# Designing a minibinder for translation initiation factor 1A

The binder covers a surface of translation initiation factor 1A made of strands, their adjoining loops and a short helical stretch. Exposed aromatic rings lie there among both basic and acidic side chains. Every structure and every change in binding described here comes from computation, and none has been measured.

Target sequence: MAEGDENITNASGEEQQGMRKVKLPKKEQNEMFAVVSKLLGANKILAICQDSKERNCRIPGRMKKRIWLREGDLIIIKIWDFQPTKADVVWRYSNTQKHYLANRGYLKGLPI

Starting binder, a helical protein of 92 residues: GVEELKERLRKAFKAGDRDAQINTAYDGAMDLDSDEDVVDAFLEVTNELGYITKKEKKEYRKDLLYVIEKKGTANAIVRVMEKIIDIIRARQ

In silico complex, binder last:
Amino acid sequence: MAEGDENITNASGEEQQGMRKVKLPKKEQNEMFAVVSKLLGANKILAICQDSKERNCRIPGRMKKRIWLREGDLIIIKIWDFQPTKADVVWRYSNTQKHYLANRGYLKGLPI
Amino acid sequence: GVEELKERLRKAFKAGDRDAQINTAYDGAMDLDSDEDVVDAFLEVTNELGYITKKEKKEYRKDLLYVIEKKGTANAIVRVMEKIIDIIRARQ
Repeated sequence: MAEGDENITNASGEEQQGMRKVKLPKKEQNEMFAVVSKLLGANKILAICQDSKERNCRIPGRMKKRIWLREGDLIIIKIWDFQPTKADVVWRYSNTQKHYLANRGYLKGLPI
Repeated sequence: GVEELKERLRKAFKAGDRDAQINTAYDGAMDLDSDEDVVDAFLEVTNELGYITKKEKKEYRKDLLYVIEKKGTANAIVRVMEKIIDIIRARQ
């Protein structure tokens, strides 16, 4: 019988239940984890991305009205189609979410 | 700023260089703080050069502003511009 185990497995979100809606990068949409390394003013930042590249990233207008980025923040970036050295910021994690993801091994290669 | 972006767009459209047109639009998205200014520069230049009508300029602006509001990413905005570019190219 795997009743208890299947419930726990299907709710792997139980191990992640307090983090049930932790957004993950969608690689098929050219998204990856990154860490804000420098604020460049206005709506621009530099980020160290999980592929070890540093990218000039912009903060879309609808996002900058909702959040404030700081150096060391964990974010999701979406790489630009024609200029893959550039990206948009599409998500910012809380420190709690950052710690959770780091402890689960999602953030290997990042300067956290 | 905006006038530099327009001049680069004029050059790219007069040359018929699709990649330059697309790359210049992406450059505008990084360089300018306002995506509406990028959209307006693109539409003004294509209308000025006779590639789109005044009516189309209004309709495309509506579409592009919707994408700015709903998606906001440079990819999403420039993908709509790519469709407009390809319509322009098909007319030639």

All substitutions are in the binder. Each trial modifies, and is compared with, the parent sequence, meaning the best design so far.

## Trial 1: K70D and R79Y

K70 in helix 4 grazes target R62, while R79 in helix 5 forms a salt bridge with target D81. What follows from replacing both positive charges?

Prediction: The pair is expected to hurt. D70 remains marginal and Y79 finds no lasting partner, so the lost salt bridge is the likelier cause.

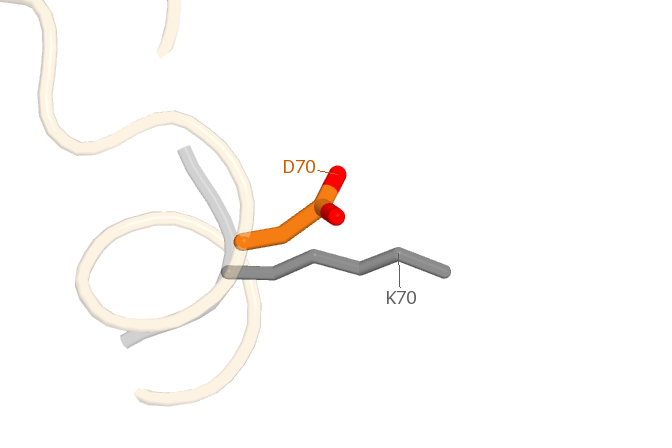
K70D, with no target residue near enough to draw; close-ups show old side chains in gray, new ones in orange and target residues in blue. Dashes in these pictures mark polar contacts in a single prediction; the discussion ignores those that don't recur across predictions.

## Trial 2: E69L and N75K

E69 in helix 4 makes a backbone hydrogen bond with target R62. N75 in helix 5 packs against target W80 and D81, and hydrogen-bonds to the D81 side chain and the backbone of I79 and D81. How do leucine and lysine fare?

Prediction: The variant comes out far behind in the prediction, with no reliable binding pose. Lysine probably cannot reproduce asparagine's short-range bonds, though E69L may contribute.

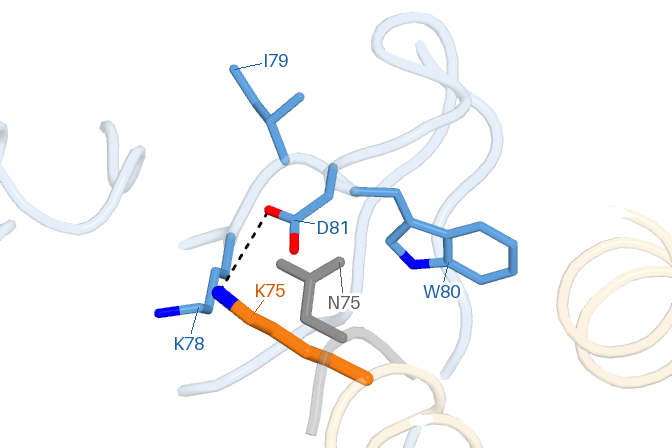
N75K with target K78, I79, W80 and D81.

## Trial 3: A74N

A74 in helix 5 rests against target W80 and makes a backbone hydrogen bond with target D88. What does a larger, polar residue do?

Prediction: It is expected to hurt greatly, and the binder's placement becomes uncertain. The space beside the tryptophan ring seems to suit a small, nonpolar group.

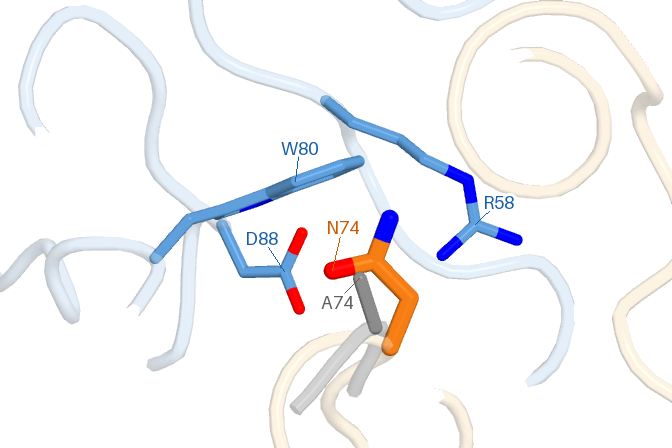
A74N with target R58, W80 and D88.

## Trial 4: E82A

Binder E82 in helix 5 has no persistent contact with the target. Does trimming it to alanine matter?

Prediction: The variant is predicted to bind more tightly, and E82A enters the parent sequence. Alanine makes no lasting contact either, so contacts do not explain the gain; its preference for helices might.

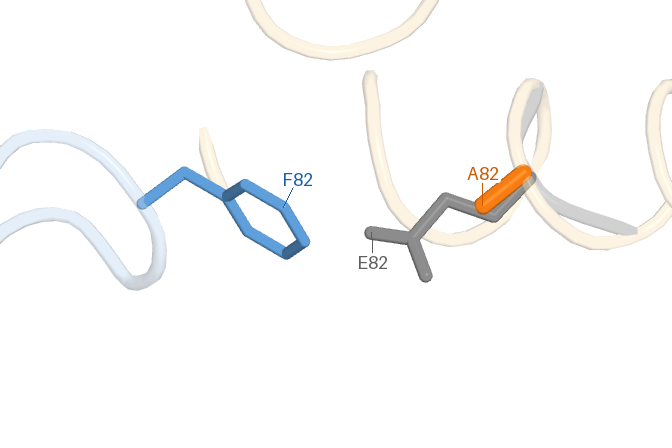
E82A with target F82.

## Trial 5: R18S and D33H

R18 in helix 2 has no regular target partner, while loop residue D33 forms a salt bridge with target K44. What happens without these charges?

Prediction: This design underperforms in silico. S18 stays uninvolved and H33 only brushes target N43. Losing the bridge may matter, but R18S could share responsibility.

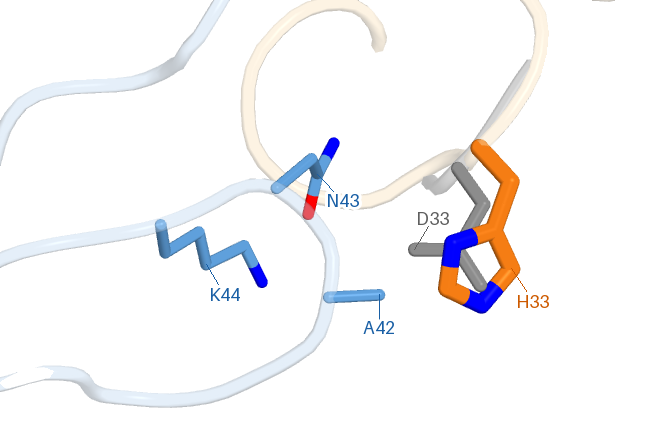
D33H with target A42, N43 and K44.

## Trial 6: N23L

N23 in helix 2 hydrogen-bonds with target Q83, including through the backbone. How does the similarly sized but nonpolar leucine compare?

Prediction: The variant is predicted to bind much more weakly. L23 packs against target F82 and Q83 without hydrogen bonding. Binder D27 also loses its bond to target Q83, and binder D33 its bridge to target K44. In this parent sequence, the packing apparently cannot repay those losses.

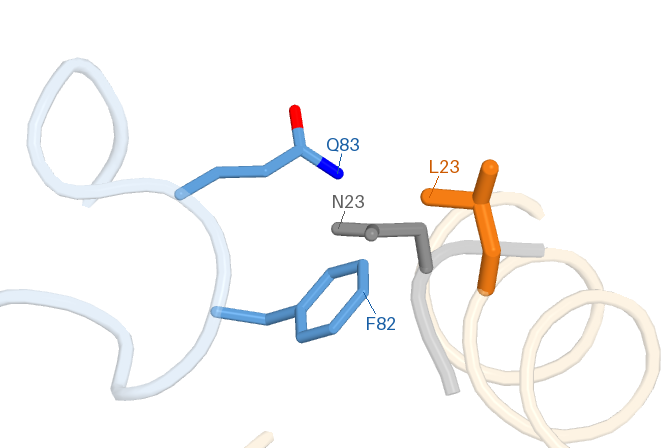
N23L with target F82 and Q83.

## Trial 7: V2K and M30W

V2 in helix 1 lies outside the interface. M30 in helix 2 packs against target K44, N56, W80 and K86, with a backbone hydrogen bond to K44. What do lysine and tryptophan bring?

Prediction: The pair outperforms the parent sequence in silico, and both are carried forward. W30 keeps methionine's contacts and adds target C57 and R58, although binder D33 loses its salt bridge. K2 stays out of contact, so the broad ring's extra packing is the more plausible explanation.

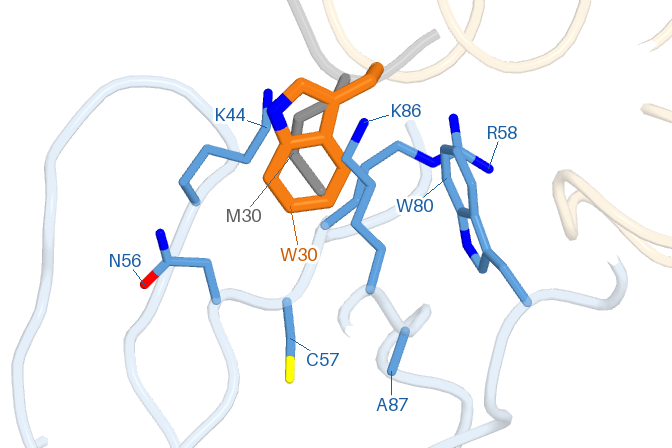
M30W with target K44, N56, C57, R58, W80 and K86.

## Trial 8: D35F and A74S

D35 in helix 3 forms a salt bridge with target R58, and A74 sits against target W80. How does the design respond to phenylalanine and serine?

Prediction: It falls far behind in the prediction and has no dependable pose. Either removing the charge partner or putting a hydroxyl beside the ring could be responsible.

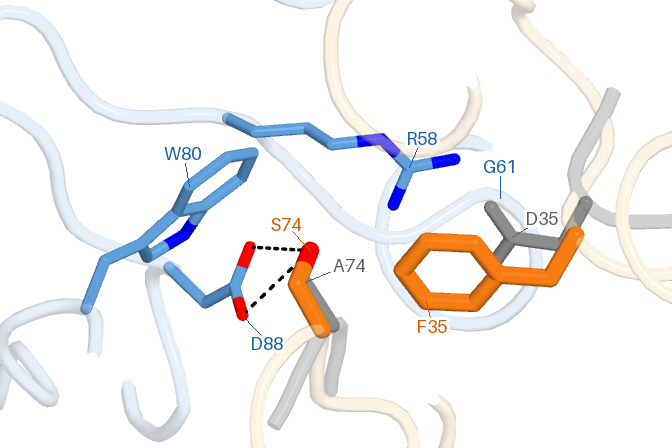
A74S and D35F with target R58, G61, W80 and D88.

## Trial 9: A29K

A29 in helix 2 only skims target R58 and W80. What is the effect of a long, positive side chain?

Prediction: A29K is expected to hurt badly. K29 makes no sustained target contact, leaving the cause unclear; crowding or repulsion near target R58 is possible.

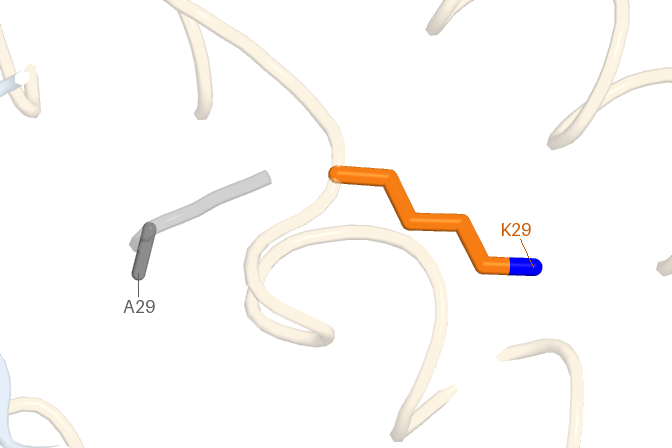
A29K, with the old binder laid onto the new pose and no target residue near enough to draw.

## Trial 10: Y26E and T73H

Y26 in helix 2 packs against target W80 and F82 and, in this parent sequence, hydrogen-bonds to target D81. Loop residue T73 touches target D88. How do glutamate and histidine perform?

Prediction: Modelled binding is much weaker. E26 still touches both rings but hydrogen-bonds to target Q83 instead, while H73 adds contact with target K78. An acid probably suits this aromatic patch beside an aspartate poorly, though T73H is not tested separately.

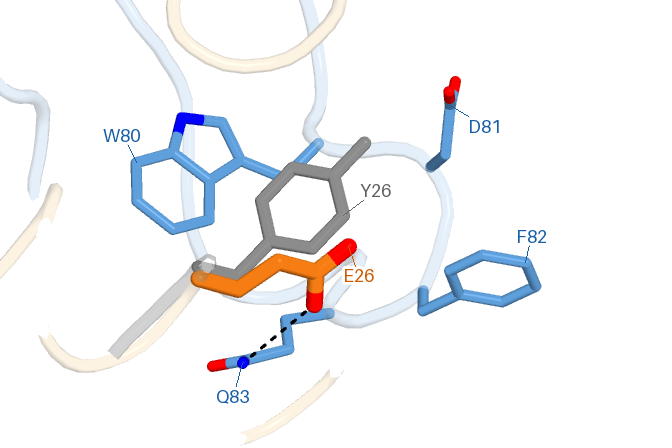
Y26E with target W80, D81, F82 and Q83.

## Trial 11: N75I

N75 both packs against the target and hydrogen-bonds to target I79 and D81. What happens with isoleucine?

Prediction: The variant underperforms by a wide margin in silico. I75 packs against target W80 and D81 but makes no hydrogen bonds. Binder I22 loses target F82 and Y26 loses its bond to target D81, while D35 gains one to the target G61 backbone. Asparagine's amide likely holds this region in position.

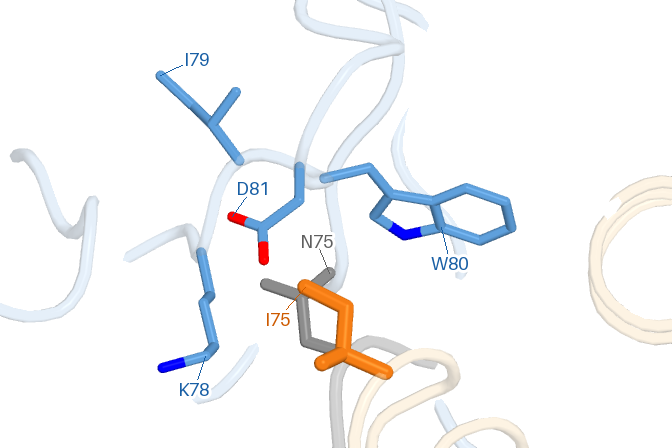
N75I with target K78, I79, W80 and D81.

## Trial 12: K70E and R79L

K70 now has no consistent target contact, and R79 pairs with target D81. Where do glutamate and leucine leave the design?

Prediction: Far behind in the prediction. E70 grazes target R62 and L79 has no stable partner. Binder A29 and A74 gain contacts with target R58, but Y26 loses its bond to target D81 and N75 its bond to target I79. Removing the arginine may loosen this network, though K70E could contribute.

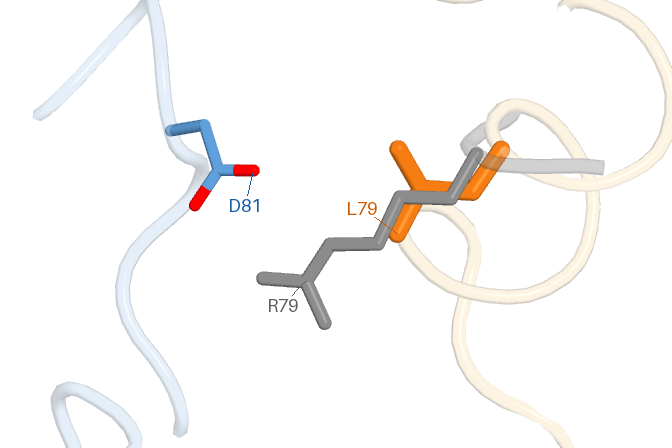
R79L with target D81.

## Trial 13: L32M and G72N

Both positions lie in loops. L32 brushes target N43, and G72 makes a backbone hydrogen bond with target R58. What do methionine and asparagine change?

Prediction: Together they are expected to hurt. M32 remains peripheral. N72 gives up target R58, instead packing against target P60 and R62 and bonding to the R62 backbone. Glycine may allow a loop shape that fits better.

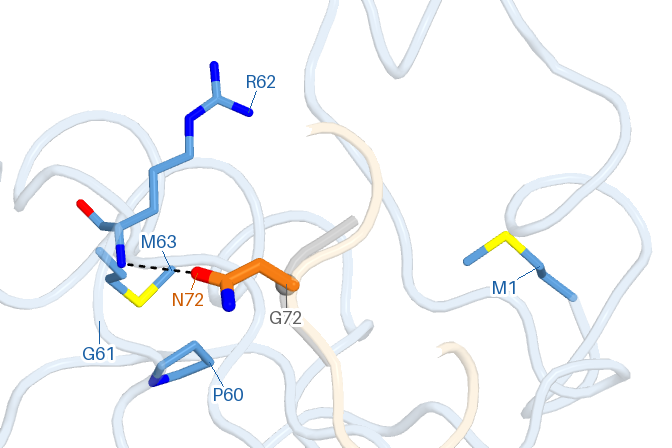
G72N with target P60, G61, R62 and M63.

## Trial 14: N23L and I68V

In the current parent sequence, N23 only lightly touches target F82 and Q83. I68 in helix 4 grazes target R62. How does this pairing fare?

Prediction: It comes out ahead in the prediction, and both substitutions are kept. L23 brushes target Q83 and V68 brushes target R62. Binder I22 loses its packing on target F82, and N75 its bond to the target D81 side chain, so contacts do not explain the gain. Unlike in trial 6, N23 has no hydrogen bonds to lose, which may make leucine acceptable.

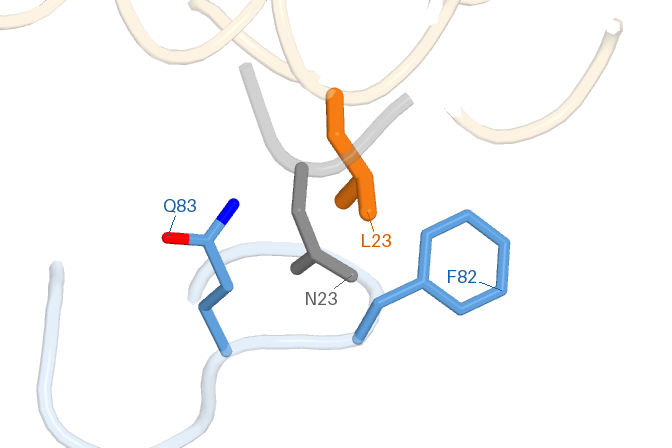
N23L with target F82 and Q83.

## Trial 15: D35Y and N75A

D35 pairs with target R58, while N75 packs against target W80 and D81 and bonds to the backbone of target I79 and D81. What follows with tyrosine and alanine?

Prediction: Computed binding is far weaker, with no trustworthy pose. Neither replacement can reproduce the original polar interactions, and either loss might suffice.

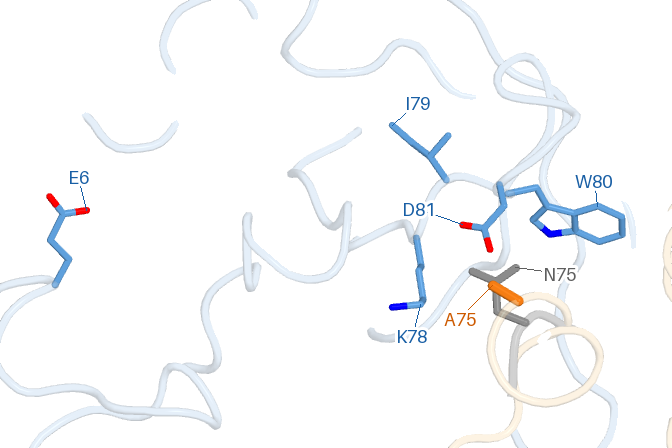
N75A with target K78, I79, W80 and D81.

## Trial 16: E69Q and K71Y

In helix 4, E69 makes a backbone hydrogen bond with target R62, which K71 only skims. How do glutamine and tyrosine compare?

Prediction: The design is about level in silico, and the parent sequence stays. Q69 becomes marginal while Y71 takes up a backbone hydrogen bond with target R62, perhaps an even exchange.

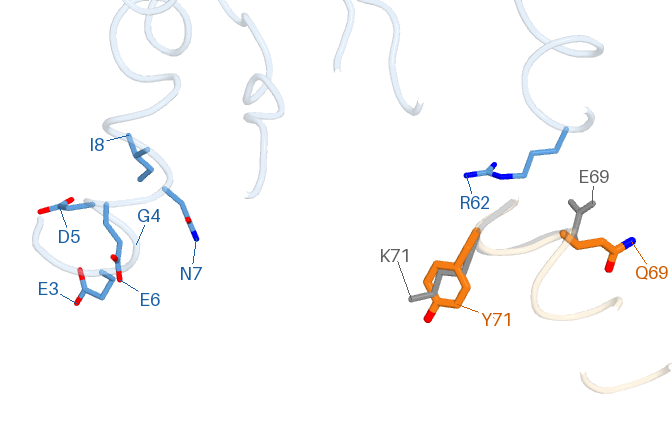
K71Y and E69Q with target R62 and the stretch from E3 to I8.

## Trial 17: Y26F and T73D

Y26 lies against target W80 and F82 and bonds to target D81; T73 touches target D88. What comes of removing the tyrosine hydroxyl and adding an acid?

Prediction: Expected binding is essentially unchanged, and neither substitution is kept. F26 loses the hydrogen bond but packs against target W80, D81 and F82, suggesting that the ring matters most. D73 forms a salt bridge with target K78, possibly offset by repulsion from target D88.

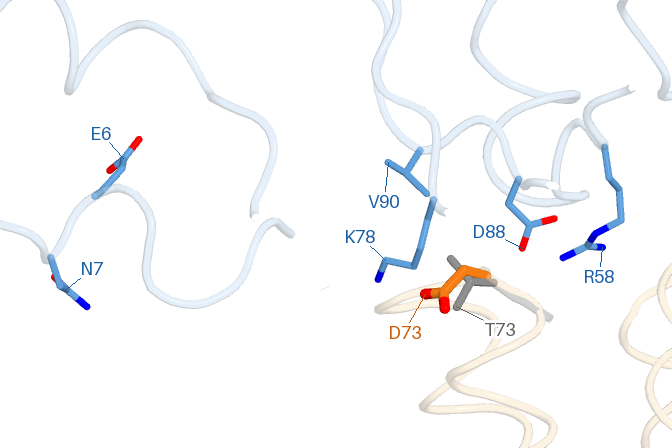
T73D with target R58, K78, D88 and V90.

## Trial 18: D35V and R79H

D35 and R79 form salt bridges with target R58 and D81, respectively. How do valine and histidine perform?

Prediction: The variant is predicted to bind far more weakly. V35 scarcely reaches target R58, and H79 has no lasting partner. Binder I22 and L23 gain packing on target F82 and Q83, and the backbone bond with target R62 moves from binder E69 to K70. These shifts apparently cannot replace the lost bridges.

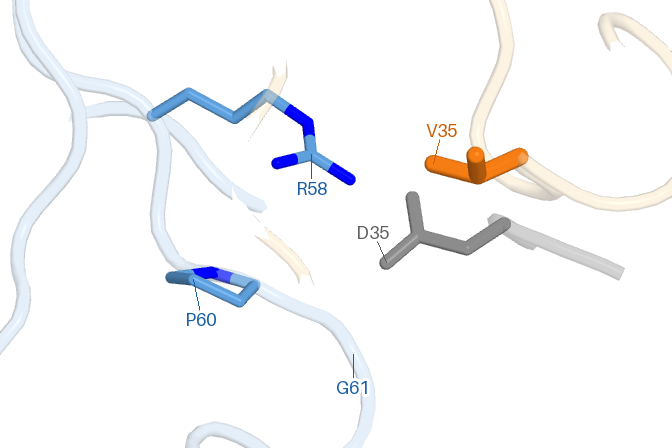
D35V with target R58, P60 and G61.

## The best design

The design from trial 14 is best overall, carrying V2K, N23L, M30W, I68V and E82A. It is predicted to bind much more tightly than the starting binder, with a confidently modelled interface.

Final sequence: GKEELKERLRKAFKAGDRDAQILTAYDGAWDLDSDEDVVDAFLEVTNELGYITKKEKKEYRKDLLYVVEKKGTANAIVRVMAKIIDIIRARQ

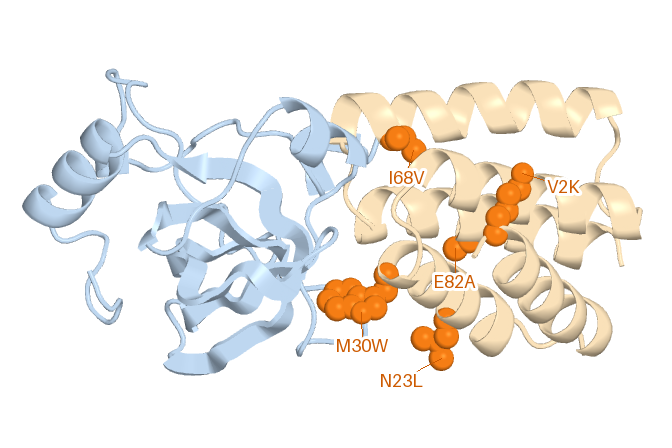
The final complex, with the target pale blue, the binder pale orange and side chains that differ from the start as orange spheres.

## What this target wants from a binder

The predictions favor close packing around target W80. On the binder, that means an aromatic ring at 26, tryptophan at 30 and alanine at 74. Asparagine at 75 supplies hydrogen bonds to the backbone of target I79 and D81; isoleucine's packing is no substitute.

They also favor opposite charges on either side: binder D35 facing target R58, and binder R79 facing target D81. Every variant lacking either does worse, although each carries a second substitution. Glycine at binder 72, with its backbone bond to target R58, appears worth keeping, while positions 69, 71 and 73 allow some variation.

The predictions argue against lysine at binder 29, polar replacements at 74 and probably an acid at 26. Position 23 depends on context: leucine is disfavored where it displaces established hydrogen bonds, yet belongs to the best design.